How can a small protein grip a surface where greasy side chains lie among charges and exposed backbone? This largely helical site on a DUF1844 domain-containing protein from Gordonia poses that problem: a binder has to cover nonpolar surface without stranding polar groups that would otherwise bond to water.

Target sequence: MTTPKINRQAYRDALAYLYAKLTADQDGMRAVATGCEDPVGMVDAIADMSLGLASIATTNQPRLWLDKLRDDLDPLLDAYDSRTEDGGTDAP

Starting minibinder, 86 residues: MSKEERRKRKLREGLRRIAEYIEKNRAIMAALGGKLSPELVSRMREVLEKIKKVEEMSLDELIDLWVEGLDVMIDLQSAVIKKAAS

Modelled complex:
């Protein structure tokens, strides 16, 4: 078991859950919940991400926050993975 | 311990963490002088009472409660921040 990978998956699960919740996709919410292997980590990630949602409360547009997290988080996670895999990538 | 029992244990731990977030944010709202809607208060109480019974729940019941608990936690956090920003 690798702690960094579990934490990364918990954040991905949290994000998937919040997208499903945003679109009222109850089946999607349950599917994410059923597949999650680290419920405590997912709860912590959701709590952390929800603070960002609440800070934009005047616009009441939580999707904008989720899109920002997705855009910021995926590149960081990809860069981290490339570094550990001998990153000879031709990425800009 | 069986794989299903291990999963139930992890879900119960997650639900207890949700209860901690609910209690913390309720206390913060009170300290801010804010009021929670009666609907949200009712949902909070129902979730917290169900969490007291997690040892008696099937895996499906735990997952259902976890979704319900996450919804309440998210709504409560939103209310707290909105009050703090007002």
């Amino acid at each position: 078991m690798t702690t960094p990978k579990i934490n990364r998956q918990a954040y991905r699960d949290a994000l998937a859950y919040l997208y499903a919740k945003l679109t009222a996709d109850q089946d999607g919410m349950r599917a994410v919940a059923t597949g999650c292997e680290d419920p405590v980590g997912m709860v912590d990630a959701i709590a952390d991400m929800s603070l960002g949602l609440a800070s934009i409360a005047t616009t009441n547009q939580p999707r904008l926050w989720l899109d920002k997290l997705r855009d910021d988080l995926d590149p960081l996670l990809d860069a981290y993975d490339s570094r550990t895999e001998d990153g000879g990538t031709d990425a800009p | 311990m069986s794989k299903e029992e291990r999963r139930k244990r992890k879900l119960r731990e997650g639900l207890r963490r949700i209860a901690e977030y609910i209690e913390k944010n309720r206390a913060i709202m009170a300290a801010l002088g804010g009021k929670l809607s009666p609907e949200l208060v009712s949902r909070m109480r129902e979730v917290l009472e169900k969490i007291k019974k997690v040892e008696e729940m099937s895996l499906d019941e735990l997952i259902d409660l976890w979704v319900e608990g996450l919804d309440v936690m998210i709504d409560l956090q939103s209310a707290v921040i909105k009050k703090a920003a007002s």

Binder helix 1 lies along target Pro39, Val43 and Asp44, while helix 3 runs from target Arg30 past Tyr17 and Ile46 to Ala54. All structures and binding effects here are computed, with no experimental measurements. Each variant is compared with the working design, the best so far.

## Variant 1: E13V, V67I

What happens with E13V in helix 1 and V67I in helix 3?

Result: Predicted affinity is about the same. Val13 rests against target Val40, which glutamate only grazed. Ile67 meets target Arg30 and Ala33 but lacks valine's backbone hydrogen bond to target Tyr17. Gains and losses may cancel, and the starting design stays.

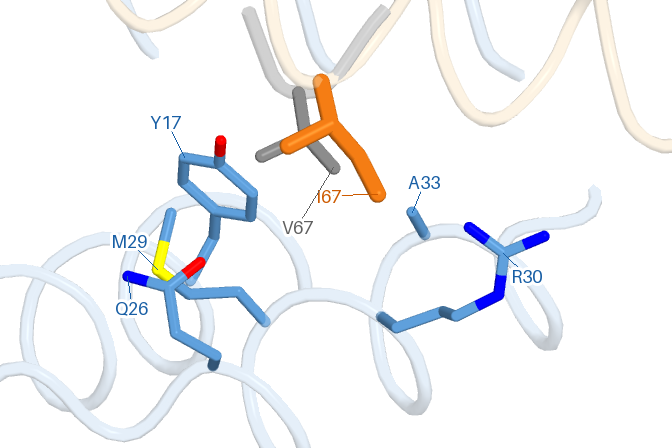
V67I beside target Tyr17, Arg30 and Ala33, with the old side chain gray, the new one orange and target residues blue. These views use one predicted model apiece and draw its polar contacts as dashes; the text follows the consensus of the predictions, so the two can differ.

## Variant 2: D71E, D75F, I81K

How does helix 3 take D71E, D75F and I81K?

Result: Predicted affinity is far lower, and the binder cannot be placed reliably. Asp71 had bonded to target Tyr17 and Lys21, and Ile81 had covered target Leu51 and Ala54. Lysine may suit that nonpolar patch poorly, but its effect is not isolated.

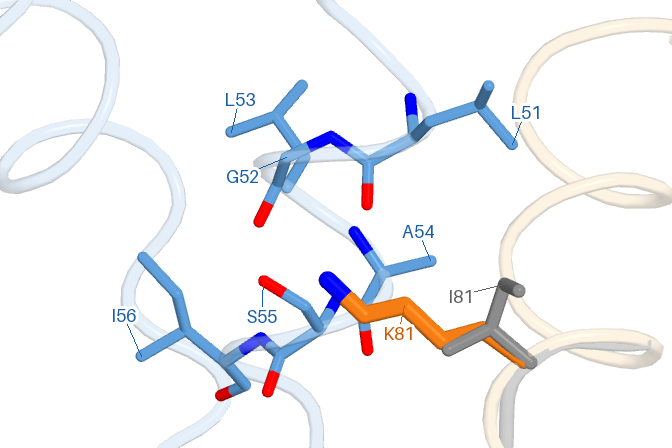
I81K near target Leu51 and Ala54, overlaid on the earlier pose.

## Variant 3: L70A, A85K

What do L70A and A85K do in the same helix?

Result: Predicted affinity is higher, and both mutations carry forward. Lys85 reaches the backbone of target Ser55, where alanine had no steady contact. Ala70 keeps target Tyr17 but gives up Ile46, and binder Trp66 now touches both. Either mutation could account for the gain.

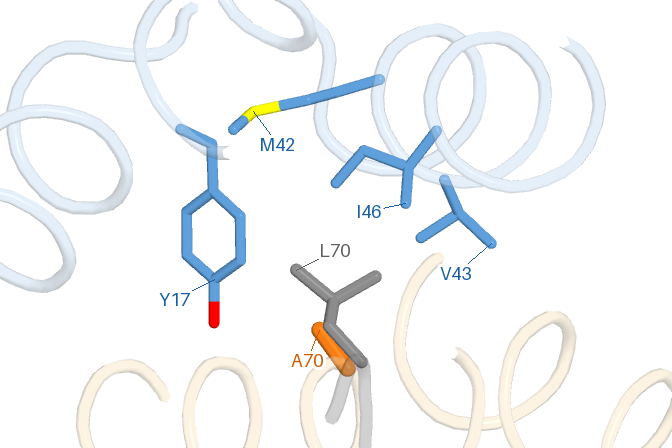
L70A beside target Tyr17 and Ile46.

## Variant 4: E13Y, M73S, Q77V

What follows from combining E13Y, M73S and Q77V?

Result: Far lower predicted affinity, with no dependable binding geometry. Glu13 was peripheral, but Met73 had covered target Val43, Ile46 and Ala47, and Gln77 had bonded to that alanine's backbone. Serine offers less nonpolar surface and valine's side chain cannot hydrogen bond, so both are plausible costs.

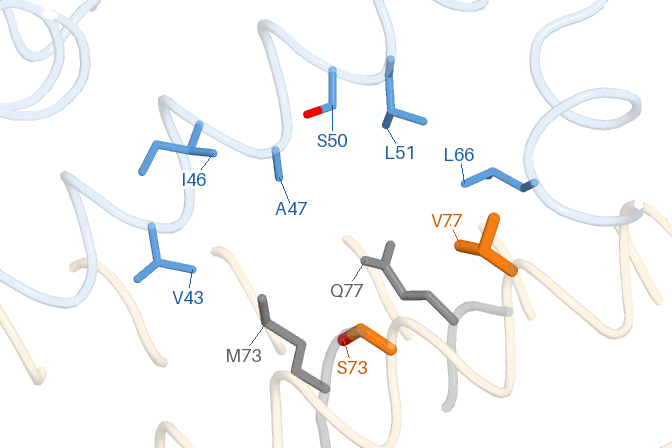
Q77V and M73S facing target Val43, Ile46 and Ala47.

## Variant 5: R7K, G14N, D71E

How do R7K, G14N and D71E fare together?

Result: Predicted affinity is much lower, and the pose is uncertain. Gly14 lay just beside target Pro39, Val40 and Val43, perhaps leaving little room for asparagine. Lengthening Asp71 could also disturb its bonds to target Tyr17 and Lys21.

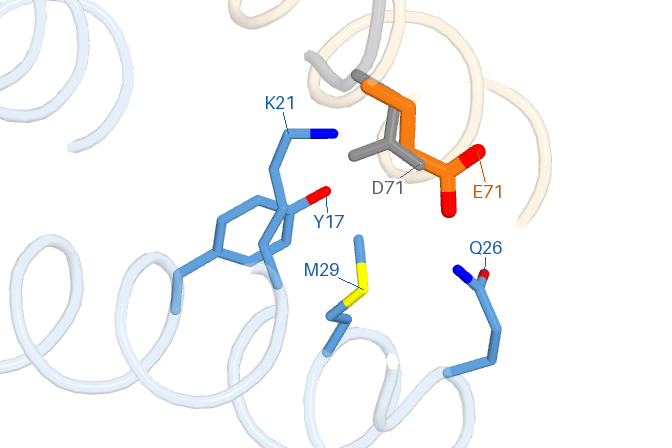
D71E near target Tyr17 and Lys21, overlaid on the earlier pose.

## Variant 6: W66F

What does a smaller aromatic ring, W66F, do in helix 3?

Result: Predicted affinity is higher, so Phe66 joins the working design. It keeps tryptophan's contacts with target Ala33, Pro39, Met42 and Val43 while losing Tyr17 and Ile46. The smaller ring may fit more comfortably, though contacts alone do not explain the gain.

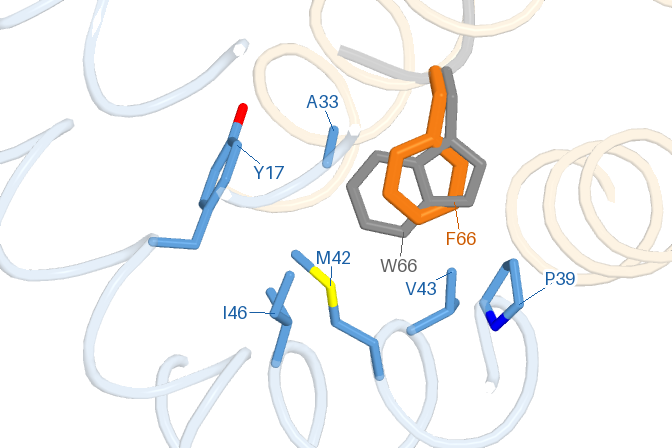
W66F among target Ala33, Pro39, Met42 and Val43.

## Variant 7: R7F, G14R, R17K

How does helix 1 respond to R7F, G14R and R17K?

Result: Predicted affinity falls far lower, with no trustworthy complex. Phenylalanine cannot replace Arg7's hydrogen bonds to the target backbone, and arginine may crowd the space at Gly14. The fate of Arg17's salt bridge to target Asp44 is unknown.

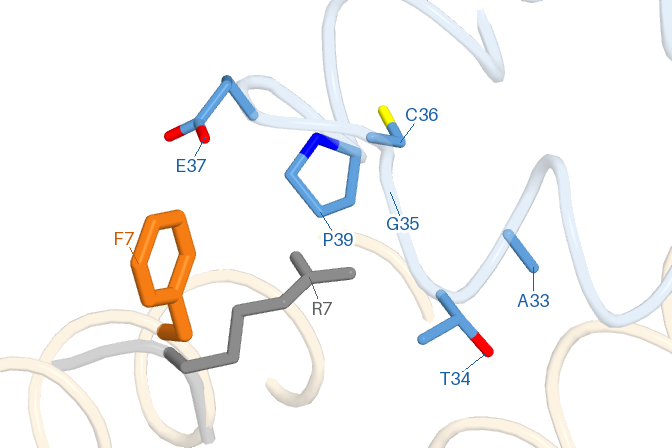
R7F near target Ala33, Thr34 and Cys36, overlaid on the earlier pose.

## Variant 8: Y21E

What if Y21E trades a helix 1 ring for an acid?

Result: Predicted affinity is far lower. Tyr21 covered target Val43 and Ala47 and hydrogen bonded to Asp44. Glutamate hardly reaches that surface and may be repelled by the aspartate. Binder Asp71 and Gln77 also lose hydrogen bonds.

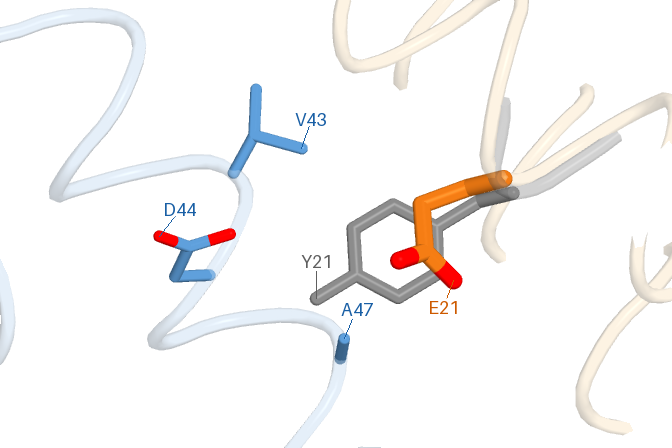
Y21E opposite target Val43, Asp44 and Ala47.

## Variant 9: I18W, A70S, Q77F

What comes of the larger side chains in I18W, A70S and Q77F?

Result: Much lower predicted affinity. Trp18 adds contact with target Ile46 and Ser70 bonds to target Tyr17, but binder Val67 and Asp71 lose their bonds to that tyrosine. Phe77 also forfeits glutamine's bonds to target Ala47 and Ser50. The polar losses may outweigh the additions.

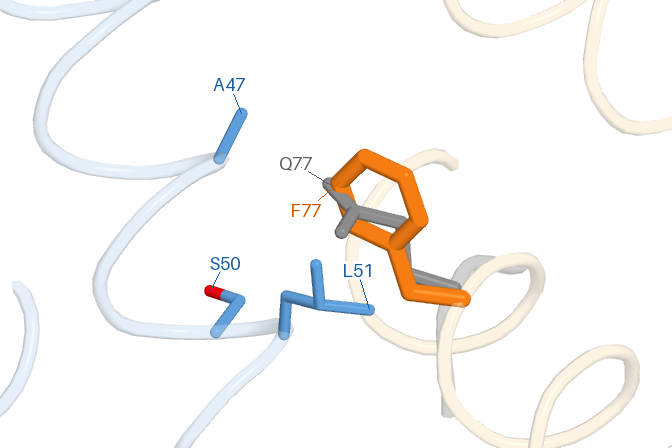
Q77F beside target Ala47, Ser50 and Leu51.

## Variant 10: F66V

How does a compact, branched side chain compare in F66V?

Result: Predicted affinity is far lower. Valine only brushes target Ala33 and Met42 and no longer reaches Pro39 or Val43. It probably leaves unfilled the space that the ring occupied.

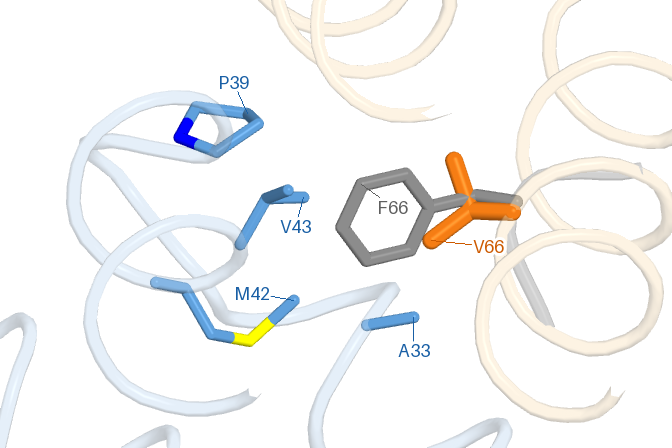
F66V among target Ala33, Pro39, Met42 and Val43.

## Variant 11: K85L

What does K85L change at the end of helix 3?

Result: This variant has much lower predicted affinity. In the working design, Lys85 hydrogen bonds to target Thr58 and the Ser55 backbone. Leucine's side chain can do neither and scarcely meets the threonine.

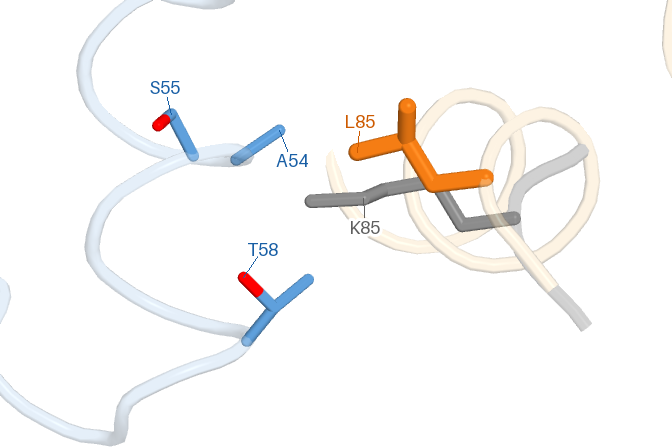
K85L near target Ser55 and Thr58.

## Variant 12: I63K

What happens when I63K adds a positive charge early in helix 3?

Result: Predicted affinity is far lower, and no reliable pose emerges. Ile63 lay against target Arg30 and Thr34. Lysine may spoil that packing and repel the arginine.

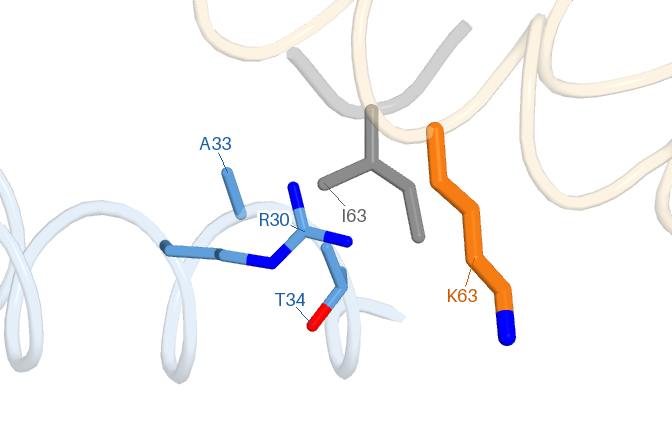
I63K beside target Arg30, Ala33 and Thr34.

## Variant 13: F66N, V67K, D75S

Where do F66N, V67K and D75S take the design?

Result: To far lower predicted affinity, with its placement in doubt. Polar residues replace Phe66 on its hydrophobic patch and Val67 against target Met29, while serine cannot keep Asp75's salt bridge to target Lys21. Any of these could contribute.

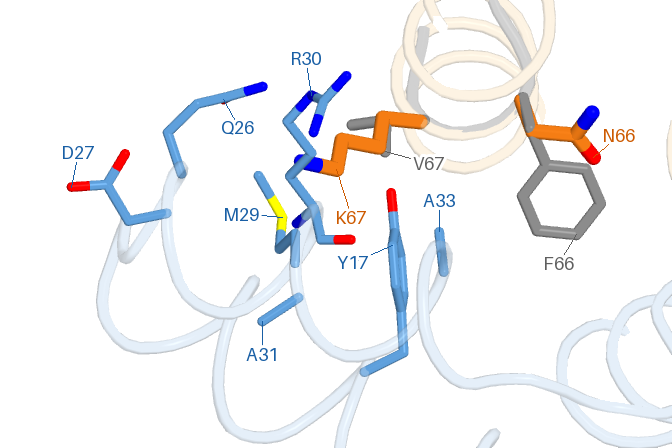
F66N and V67K near target Tyr17, Met29 and Ala33, overlaid on the earlier pose.

## Variant 14: R7N

What does a short amide do in helix 1, as R7N?

Result: Predicted affinity is lower. Arg7 hydrogen bonded to the backbone of target Ala33, Thr34 and Cys36, where a helix gives way to a loop. Asparagine makes no lasting contact, probably because it cannot reach.

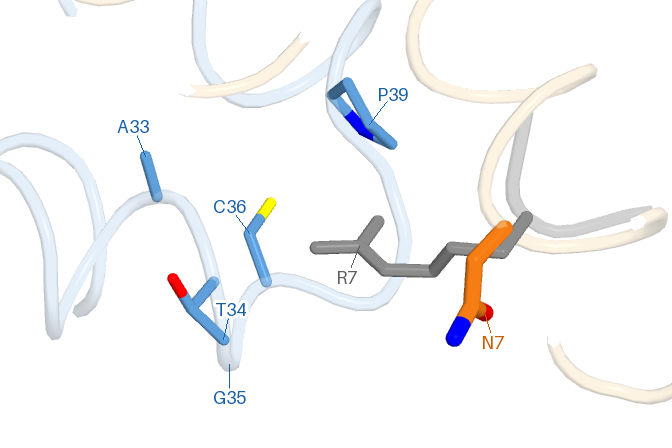
R7N near target Ala33, Thr34 and Cys36.

## Variant 15: I63D

How does a negative charge fare in I63D?

Result: Predicted affinity is much lower. Aspartate might have paired with target Arg30, yet it only skims that residue and Thr34. With both charges disfavored, isoleucine's nonpolar packing seems to be what matters.

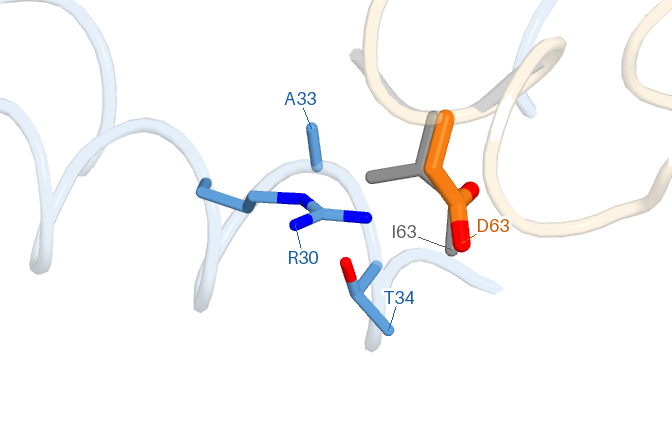
I63D beside target Arg30, Ala33 and Thr34.

## Variant 16: R17K, M73F, K85E

What is the joint effect of R17K, M73F and K85E?

Result: Lower predicted affinity. Lys17 retains the salt bridge to target Asp44, and Phe73 covers the same residues as methionine. Glu85 still touches target Thr58 but loses lysine's hydrogen bonds, a plausible but unproven cause.

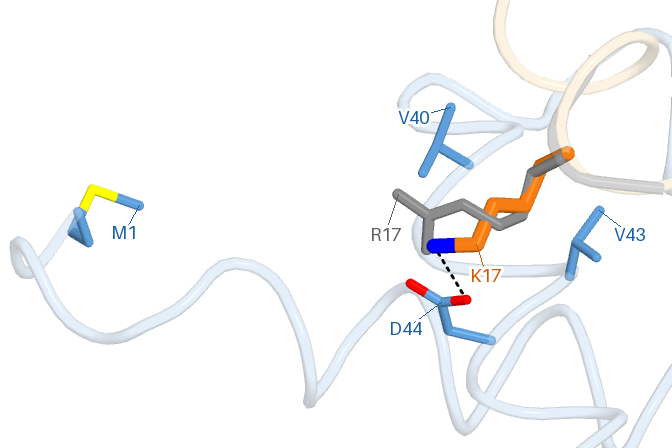
R17K beside target Val43 and Asp44.

## Variant 17: K85S

What about a small hydroxyl side chain, K85S?

Result: Predicted affinity is lower. Serine holds no steady contact where lysine reached target Ser55 and Thr58. Polarity alone appears insufficient, although the contacts do not explain why leucine costs more.

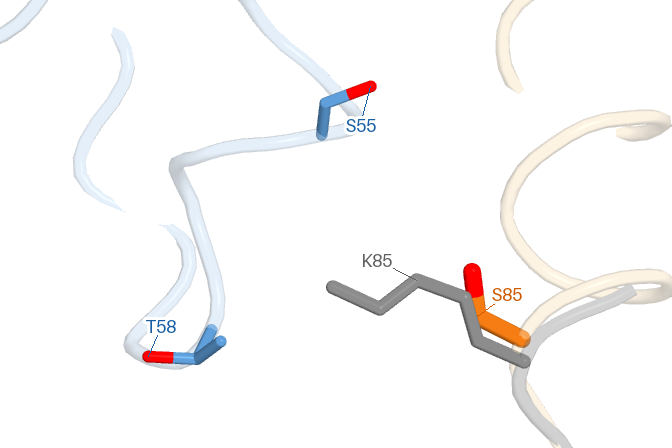
K85S near target Ser55 and Thr58.

## Variant 18: R7K, A70L, D71N

How do R7K, A70L and D71N combine?

Result: Predicted affinity is higher, and all three are kept. Lys7 preserves arginine's bonds to the target backbone. The restored Leu70 extends contact beyond target Tyr17 to Val43 and Ile46. Asn71 still bonds to target Tyr17 and rests against Lys21 without the salt bridge. No single mutation can take the credit.

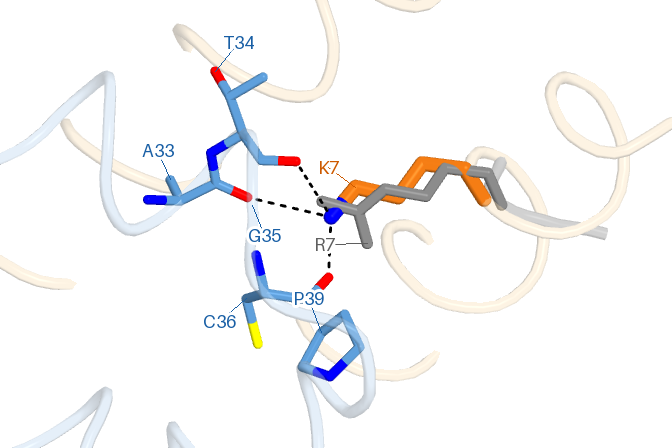
R7K beside target Ala33, Thr34 and Cys36.

## What this target wants

Variant 18 is the best overall, with far higher predicted affinity than the start and a confidently modelled interface. Its net mutations are R7K, W66F, D71N and A85K.

Final sequence: MSKEERKKRKLREGLRRIAEYIEKNRAIMAALGGKLSPELVSRMREVLEKIKKVEEMSLDELIDLFVEGLNVMIDLQSAVIKKAKS

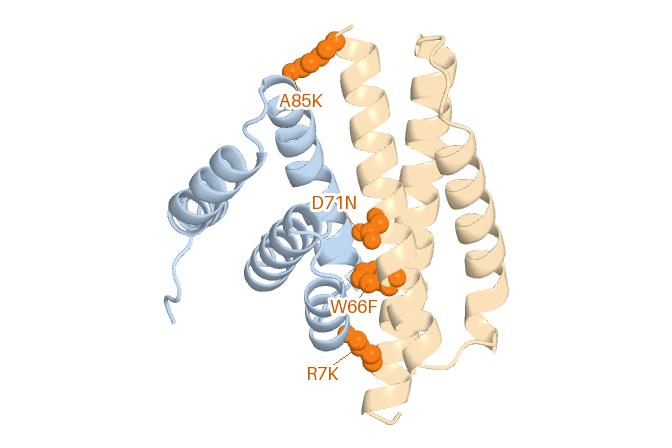
The final complex, with the target pale blue, the binder pale orange and side chains that differ from the start as orange spheres.

The predictions favor a hydrophobic center with carefully sized side chains. At binder position 66, phenylalanine suits the patch around target Pro39 and Met42 better than tryptophan or valine. Ile63 supplies nonpolar packing against target Arg30 and Thr34, and Tyr21 combines a ring with a hydrogen bond to target Asp44.

At either end, they favor long, positively charged hydrogen bond donors: lysine or arginine at binder position 7, and lysine at 85. Between them, the best design uses Leu70 and Met73 for packing and Asn71 and Gln77 for hydrogen bonds, though these positions changed only in combinations.

The clearest things to avoid are charge at binder position 63, glutamate at 21, a small side chain at 66, and short or nonpolar replacements at 7 and 85. More tentatively, the predictions also argue against enlarging Gly14 or placing glutamate at 71.